The residue to know first on this target is a tyrosine. It sits on a helix, beside acidic residues, a leucine and a threonine, and it gives a binder both a ring to pack against and a polar group to hydrogen-bond with. The target is Lmo2707 protein, from Bacillota, and the sequence shown may be only one domain of it.

Target sequence: MIILNCPMKRDYITELLETYDKDGVTFKKIDEKGMKLTFETNIEDEEKAAKIAKETIKATEIGSVLYFQVSVG

The binder was a nanobody, numbered here sequentially along the chain rather than by an antibody scheme.

Starting binder sequence: QVQLVESGGGLVQVGGSLRLSCVVSGSFSSYRILGWYRQAPGKRREMVADIFSSGKTFYAGSVKGRFTISRDNAKKTSYLQMNNVKPEDTGVYYCRLLSSGDYWGQGTQVTVSS

No one has measured these affinities: the structures and the outcomes below are all computed predictions.

The tyrosine is Tyr12. In the starting model, the binder's Asp50 hydrogen-bonded to it, while Phe52 and Phe58, both in CDR2, packed against it. Phe52 also covered the target's Glu15, Leu16 and Thr19, and Phe58 reached Asp11 and Glu15. Ser54 hydrogen-bonded to Glu15, and Lys56 lay against the same residue. From CDR1, Arg32 met Leu16, Thr19, Tyr20 and Thr56. On the far side, Arg96 in CDR3 hydrogen-bonded to the backbone of Ala59, and the framework's Tyr37 packed on Glu61.

The first candidate carried R32Q + R96Y. With both mutations installed, the binder was predicted to prove superior to the parent sequence, and it became the new parent. Arg32 had bonded to the Leu16 backbone, Thr19 and Thr56; Gln32 kept the first two bonds and gave up Thr56 and the packing on Tyr20. Tyr96 lost the bond to Ala59 and made no steady contact of its own, but the binder's Arg45 now formed a salt bridge with the target's Glu61. That pairing of opposite charges may have helped, though the two mutations came together and neither can be credited alone.

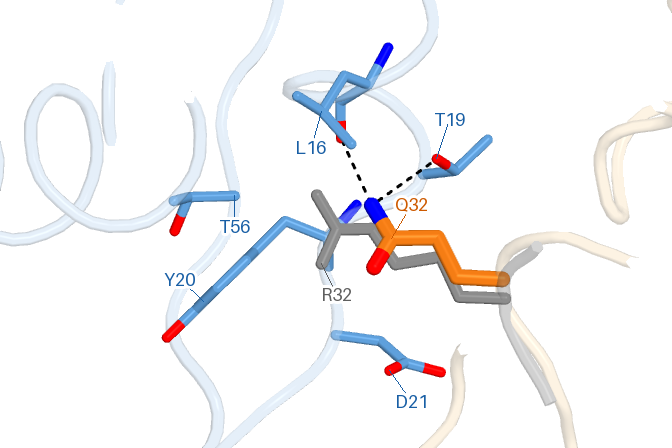
Close-up of R32Q, with the old side chain in gray, the new one in orange and the target's Leu16, Thr19, Tyr20, Asp21 and Thr56 in blue. Each close-up shows one of several predicted models, with close polar atoms joined by dashes; some don't hold up in repeat predictions, and the text doesn't count them.

The next candidate was D102V, near the end of CDR3. It was predicted to rank above the parent sequence as a binder, and it was carried forward. Asp102 had made no steady contact with the target, whereas Val102 packed on Ala59. A likely reason is that a nonpolar side chain suits the small, nonpolar alanine better than a charged one does.

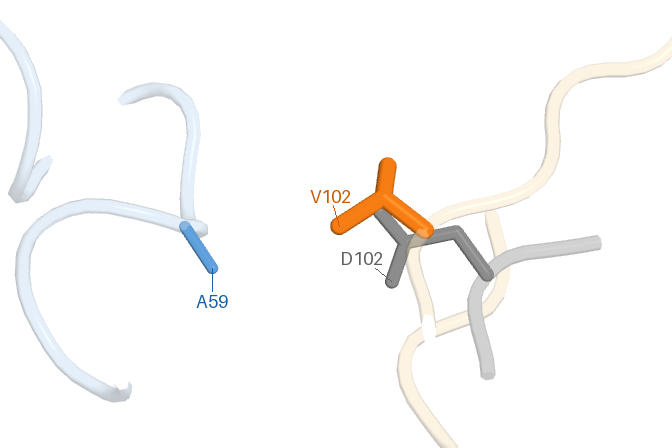
Close-up of D102V beside the target's Ala59.

S54K followed, in CDR2. In the model this mutation rendered the binder less sticky toward the target, so the parent sequence stayed as it was. Ser54 had hydrogen-bonded to Glu15. Lys54 bonded instead to the backbone of Glu18 and packed on Thr19. Lysine's positive charge might have been expected to suit Glu15, but its longer chain settled elsewhere, and the new contacts apparently did not repay the lost one.

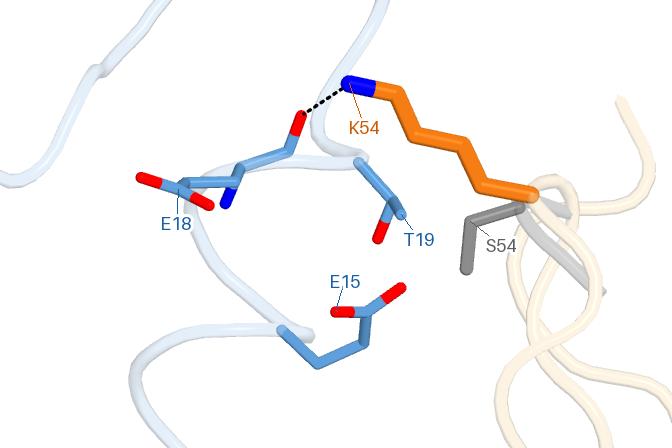
Close-up of S54K with the target's Glu15, Glu18 and Thr19.

Another candidate combined four CDR2 mutations, D50E + F52Y + S54R + F58L. With them installed, the binder was predicted to prove far inferior to the parent sequence, which was kept. The parent's Asp50, Phe52, Ser54 and Phe58 together held Tyr12, Glu15 and their neighbors. For the variant, the modelling could not settle on a reliable placement, so there are no new contacts to compare. Changing so much of the Tyr12 contact surface at once probably disrupted it, but the set does not show which mutation did the damage.

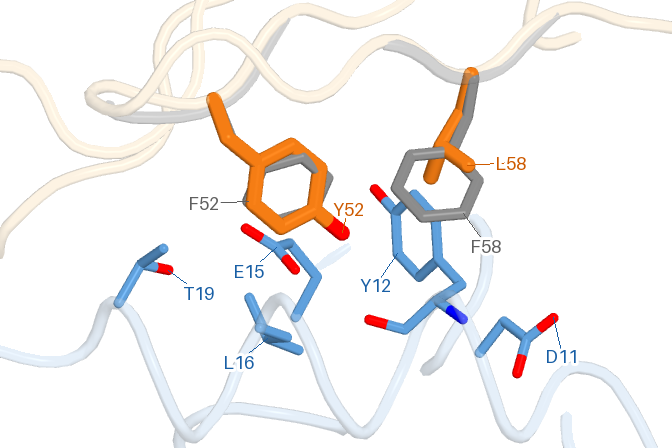
F52Y and F58L, laid onto the earlier design's pose, with the target's Asp11, Tyr12, Glu15, Leu16 and Thr19.

S53G + F58V + Y96L + V102G came next, spread over CDR2 and CDR3. The candidate was predicted to rank far below the parent sequence, and it was dropped. Phe58 had packed on Asp11, Tyr12 and Glu15, and Val102 on Ala59; Ser53 and Tyr96 had made only light contact, with Thr19 and with Ala59 to Glu61 respectively. Once again the variant had no dependable modelled position. All three side chains other than Ser53 lost size or aromatic character, which may have thinned the packing, though blame cannot be divided among the four.

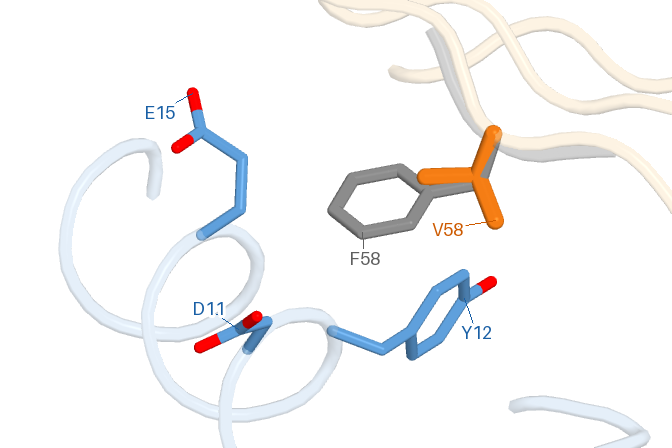
F58V, laid onto the earlier design's pose, with the target's Asp11, Tyr12 and Glu15.

Q32V + F52I paired one mutation in CDR1 with one in CDR2. In the model the pair rendered the binder much less sticky toward the target, and the parent sequence stood. Gln32 had hydrogen-bonded to Thr19 and to the Leu16 backbone, which valine's side chain cannot do. Phe52 had packed across Tyr12, Glu15, Leu16 and Thr19, and isoleucine has no aromatic ring to offer there. Either loss could have mattered; the variant's binding position was too uncertain to read further.

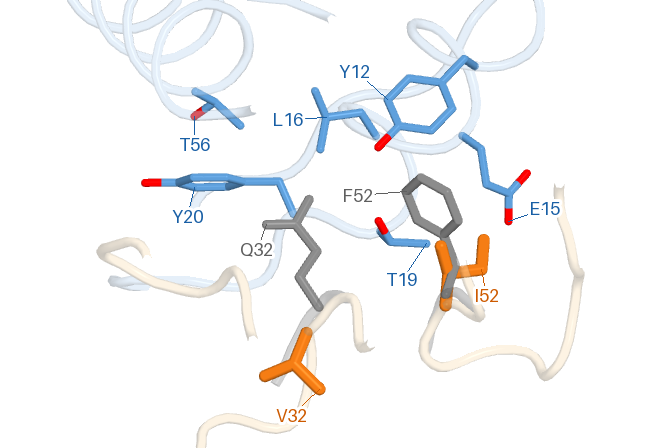
F52I and Q32V, laid onto the earlier design's pose, with the target's Tyr12, Glu15, Leu16, Thr19, Tyr20 and Thr56.

The S99G candidate changed a single residue in CDR3. With it installed, the binder was predicted to prove superior, and it became the parent sequence. Ser99 had made no steady contact with the target; Gly99 formed a hydrogen bond from its own backbone to Lys22. Glycine has no side chain and bends more freely, which may have let the loop settle more favorably.

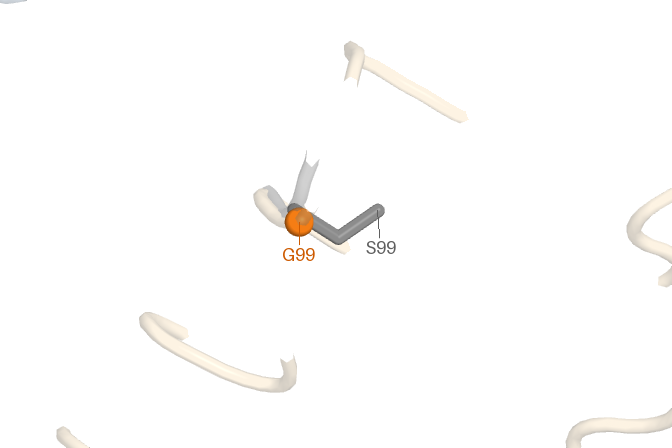
Close-up of S99G, where no target residue is close enough to be drawn.

Y96R put an arginine back at position 96, now in the changed background. The candidate was predicted to rank far below the parent sequence, which was retained. Tyr96 had only brushed Ala59, Thr60 and Glu61. Arg96 regained the bond to the Ala59 backbone, and the binder's Leu98 packed on Ala59, but Arg45 lost its salt bridge with Glu61 and Trp104 lost its packing there. The weaker hold on Glu61 may have contributed, though it hardly seems enough to explain so large a drop.

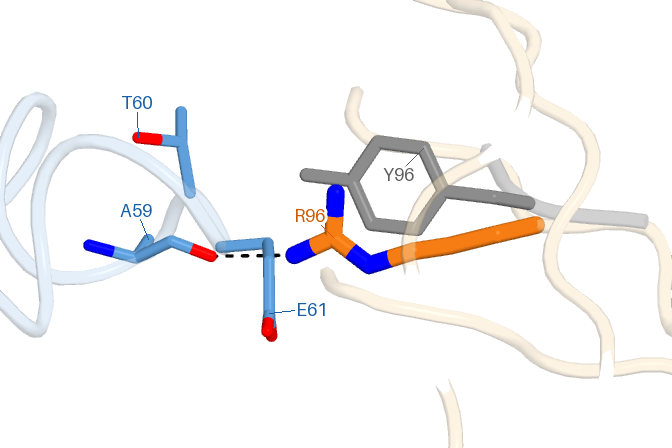
Close-up of Y96R with the target's Ala59, Thr60 and Glu61.

F58M exchanged one large CDR2 side chain for another. In the model it rendered the binder far less sticky toward the target, and the parent sequence was unchanged. Met58 still packed on Asp11, Tyr12 and Glu15, exactly the residues Phe58 had covered. What disappeared lay nearby: Asp50 no longer touched Tyr12, and Ser30 lost its hydrogen bond to Asp21. Methionine is flexible and not aromatic, so it may have supported the surrounding contacts less well.

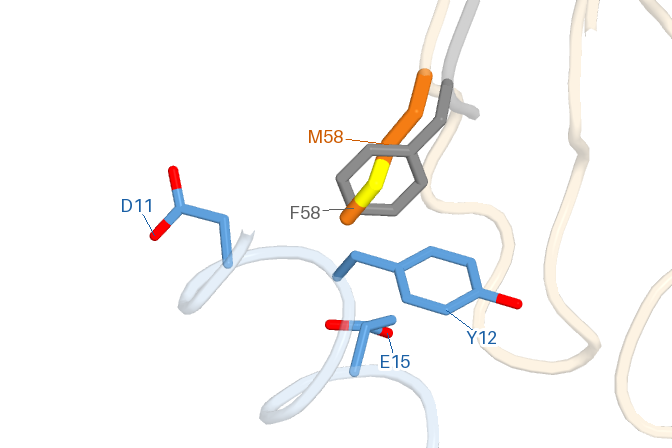
Close-up of F58M with the target's Asp11, Tyr12 and Glu15.

I33L was a conservative mutation in CDR1. With it installed, the binder was predicted to prove about equivalent to the parent sequence, and it was not carried forward. Ile33 had grazed Tyr12 and Leu16; Leu33 grazed Tyr12 and Thr60. The two side chains are similar in size and equally nonpolar, which fits the lack of any clear difference.

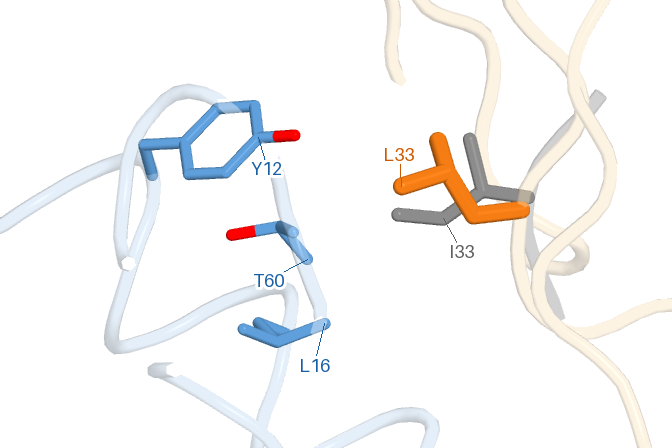
Close-up of I33L with the target's Tyr12, Leu16 and Thr60.

Y31L + I33L + Y96R + S100E brought two earlier mutations together with two new ones. The candidate was predicted to rank above the parent sequence, and it took that place. Arg96 bonded to the Ala59 backbone and this time also packed on Thr60 and Glu61. Leu31 stayed in light contact with Asp21, and Glu100 with Lys22, as the residues before them had. The Arg45 salt bridge to Glu61 was lost, as was Met47's packing on Ile62. Arginine's positive charge beside Glu61 may have compensated, but Y96R alone had fared far worse and I33L alone had made no clear difference, so the gain belongs to the set.

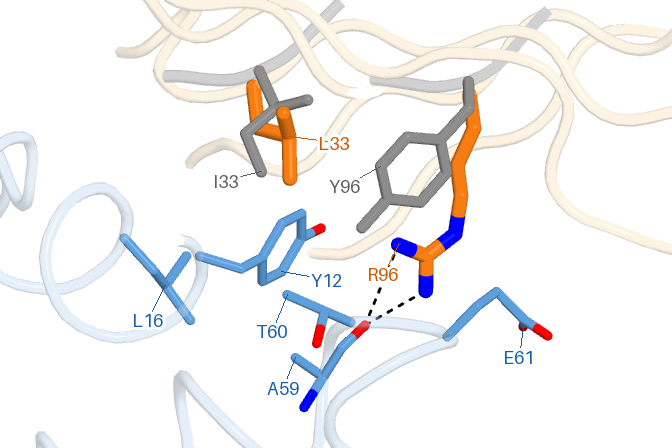
Close-up of Y96R and I33L with the target's Tyr12, Leu16, Ala59, Thr60 and Glu61.

G99S restored serine at position 99. In the model this rendered the binder less sticky toward the target, so glycine stayed in the parent sequence. Both residues formed the backbone hydrogen bond to Lys22, so that contact cannot account for the difference. Glycine's greater freedom in the loop remains a possible reason, but the contacts do not demonstrate it.

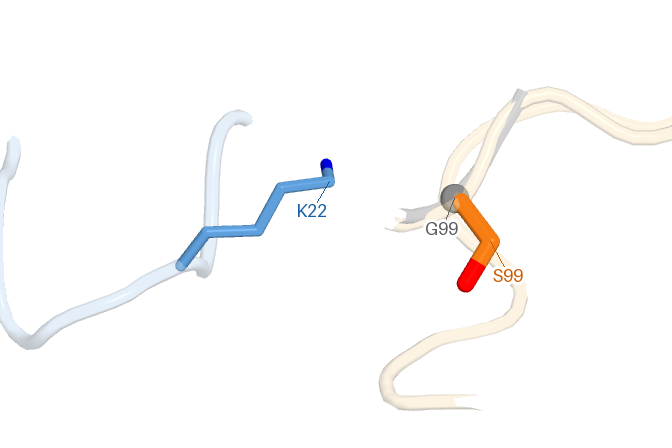
Close-up of G99S with the target's Lys22.

Q32Y placed an aromatic ring in the middle of CDR1. With it installed, the binder was predicted to prove inferior, and the parent sequence held. Gln32 had bonded to the Leu16 backbone, Thr19 and Lys22. Tyr32 kept only the first of these bonds, while packing more widely, on Leu16, Thr19, Tyr20, Asp21 and Thr56. Phe52 lost its packing on Thr19. The bulkier ring seems to have bought surface at the expense of polar contacts and of its neighbor.

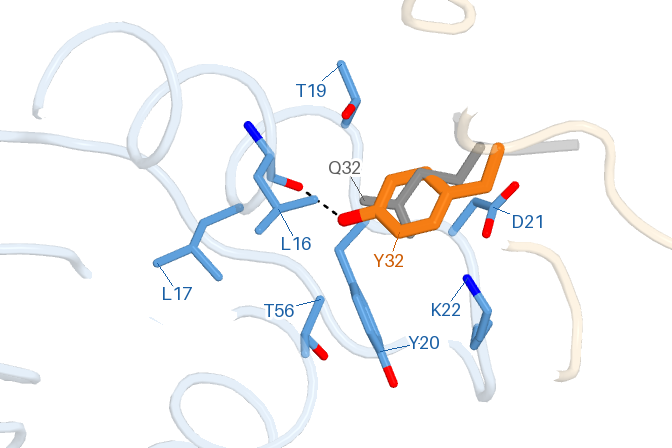
Close-up of Q32Y with the target's Leu16, Leu17, Thr19, Tyr20, Asp21, Lys22 and Thr56.

Q32R returned the starting residue to the same position. The candidate was predicted to rank below the parent sequence, and glutamine was kept. Arg32 bonded to the Leu16 backbone, Thr19 and Thr56, and packed on Thr19, Tyr20 and Asp21. The hydrogen bond to Lys22 was gone, and so was the one from Gly99. Arginine and lysine are both positively charged, which may make arginine the poorer neighbor here.

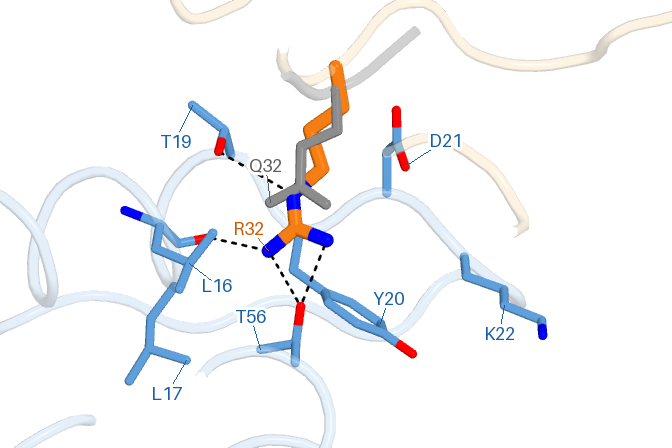
Close-up of Q32R with the target's Leu16, Leu17, Thr19, Tyr20, Asp21, Lys22 and Thr56.

S30K + F52A joined a new charge in CDR1 to a much smaller side chain in CDR2. In the model the pair rendered the binder far less sticky toward the target, and it was set aside. Ser30 had hydrogen-bonded to Asp21 and Lys22, and Phe52 had packed on Tyr12, Glu15, Leu16 and Thr19. No trustworthy arrangement emerged for the variant. Alanine is too small to replace the phenylalanine's packing, a probable part of the loss, but the share due to S30K is unknown.

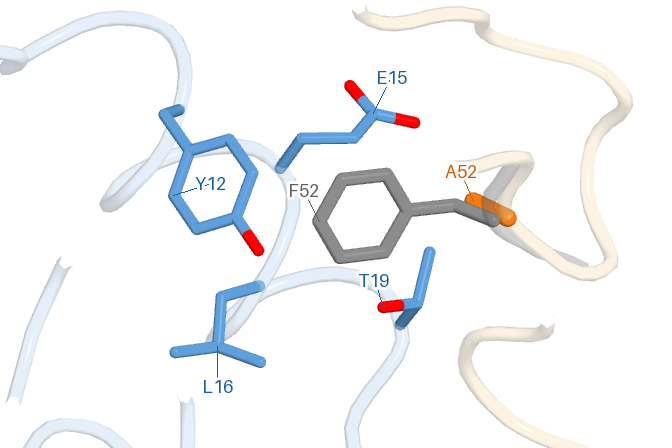
F52A, laid onto the earlier design's pose, with the target's Tyr12, Glu15, Leu16 and Thr19.

S30E + F58Y was the next candidate. With both installed, the binder was predicted to prove far inferior, and the parent sequence remained. Glu30 sat close to Asp21, where two negative charges should repel, in place of Ser30's hydrogen bonds to Asp21 and Lys22. Tyr58 still packed on Tyr12 but no longer on Asp11 or Glu15. The charge clash is a plausible cause, yet the narrower packing came with it and the two cannot be separated.

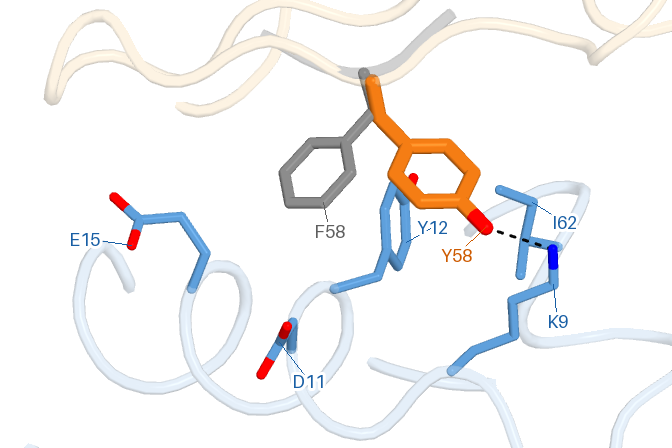
Close-up of F58Y with the target's Lys9, Asp11, Tyr12, Glu15 and Ile62.

F52H tested position 52 by itself. The candidate was predicted to rank far below the parent sequence, which was again retained. His52 packed on Tyr12, Glu15 and Leu16 but lost Thr19, and Phe58 lost its packing on Glu15. Histidine is aromatic, but smaller and more polar than phenylalanine, which may explain the weaker coverage.

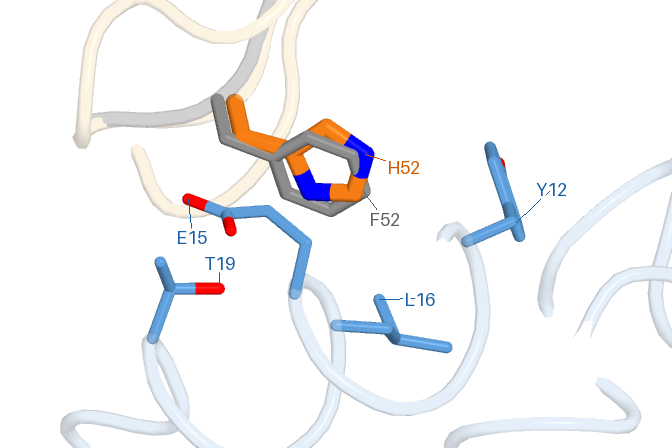
Close-up of F52H with the target's Tyr12, Glu15, Leu16 and Thr19.

The best design overall was therefore the one carrying Y31L + I33L + Y96R + S100E on top of R32Q, D102V and S99G. Its residue 96 is arginine, as at the start. It was predicted to be a far better binder than the starting design, with a confidently modelled interface.

Best binder sequence: QVQLVESGGGLVQVGGSLRLSCVVSGSFSSLQLLGWYRQAPGKRREMVADIFSSGKTFYAGSVKGRFTISRDNAKKTSYLQMNNVKPEDTGVYYCRLLGEGVYWGQGTQVTVSS

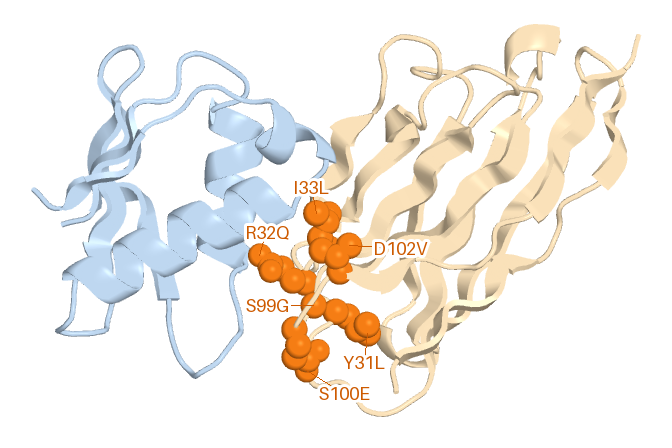
The whole final complex, with the target in pale blue, the binder in pale orange and the side chains that differ from the start as orange spheres.

For the next binder against this site, the predictions favor building around Tyr12. Phenylalanine is the safest choice at binder positions 52 and 58: histidine at 52 and methionine at 58 each fared far worse alone, and the other replacements failed only in company. Keep Asp50 for its bond to Tyr12, although its one replacement was never isolated, and keep a small polar serine at 54 to meet Glu15.

At position 32, the predictions favor glutamine, a polar side chain of moderate size that can serve the Leu16 backbone, Thr19 and Lys22; tyrosine and arginine both did worse there. Serine at 30 suits Asp21 and Lys22, and a negative charge facing Asp21 looks unwise. Glycine is favored at 99, for reasons the contacts leave open.

Around Ala59, a nonpolar valine at 102 is favored over aspartate. Arginine at 96 can reach the Ala59 backbone and Glu61, but its value depended on the surrounding sequence, so it should be judged together with its companions. More contact did not reliably mean a better prediction: what mattered was whether a new side chain left the neighboring contacts intact.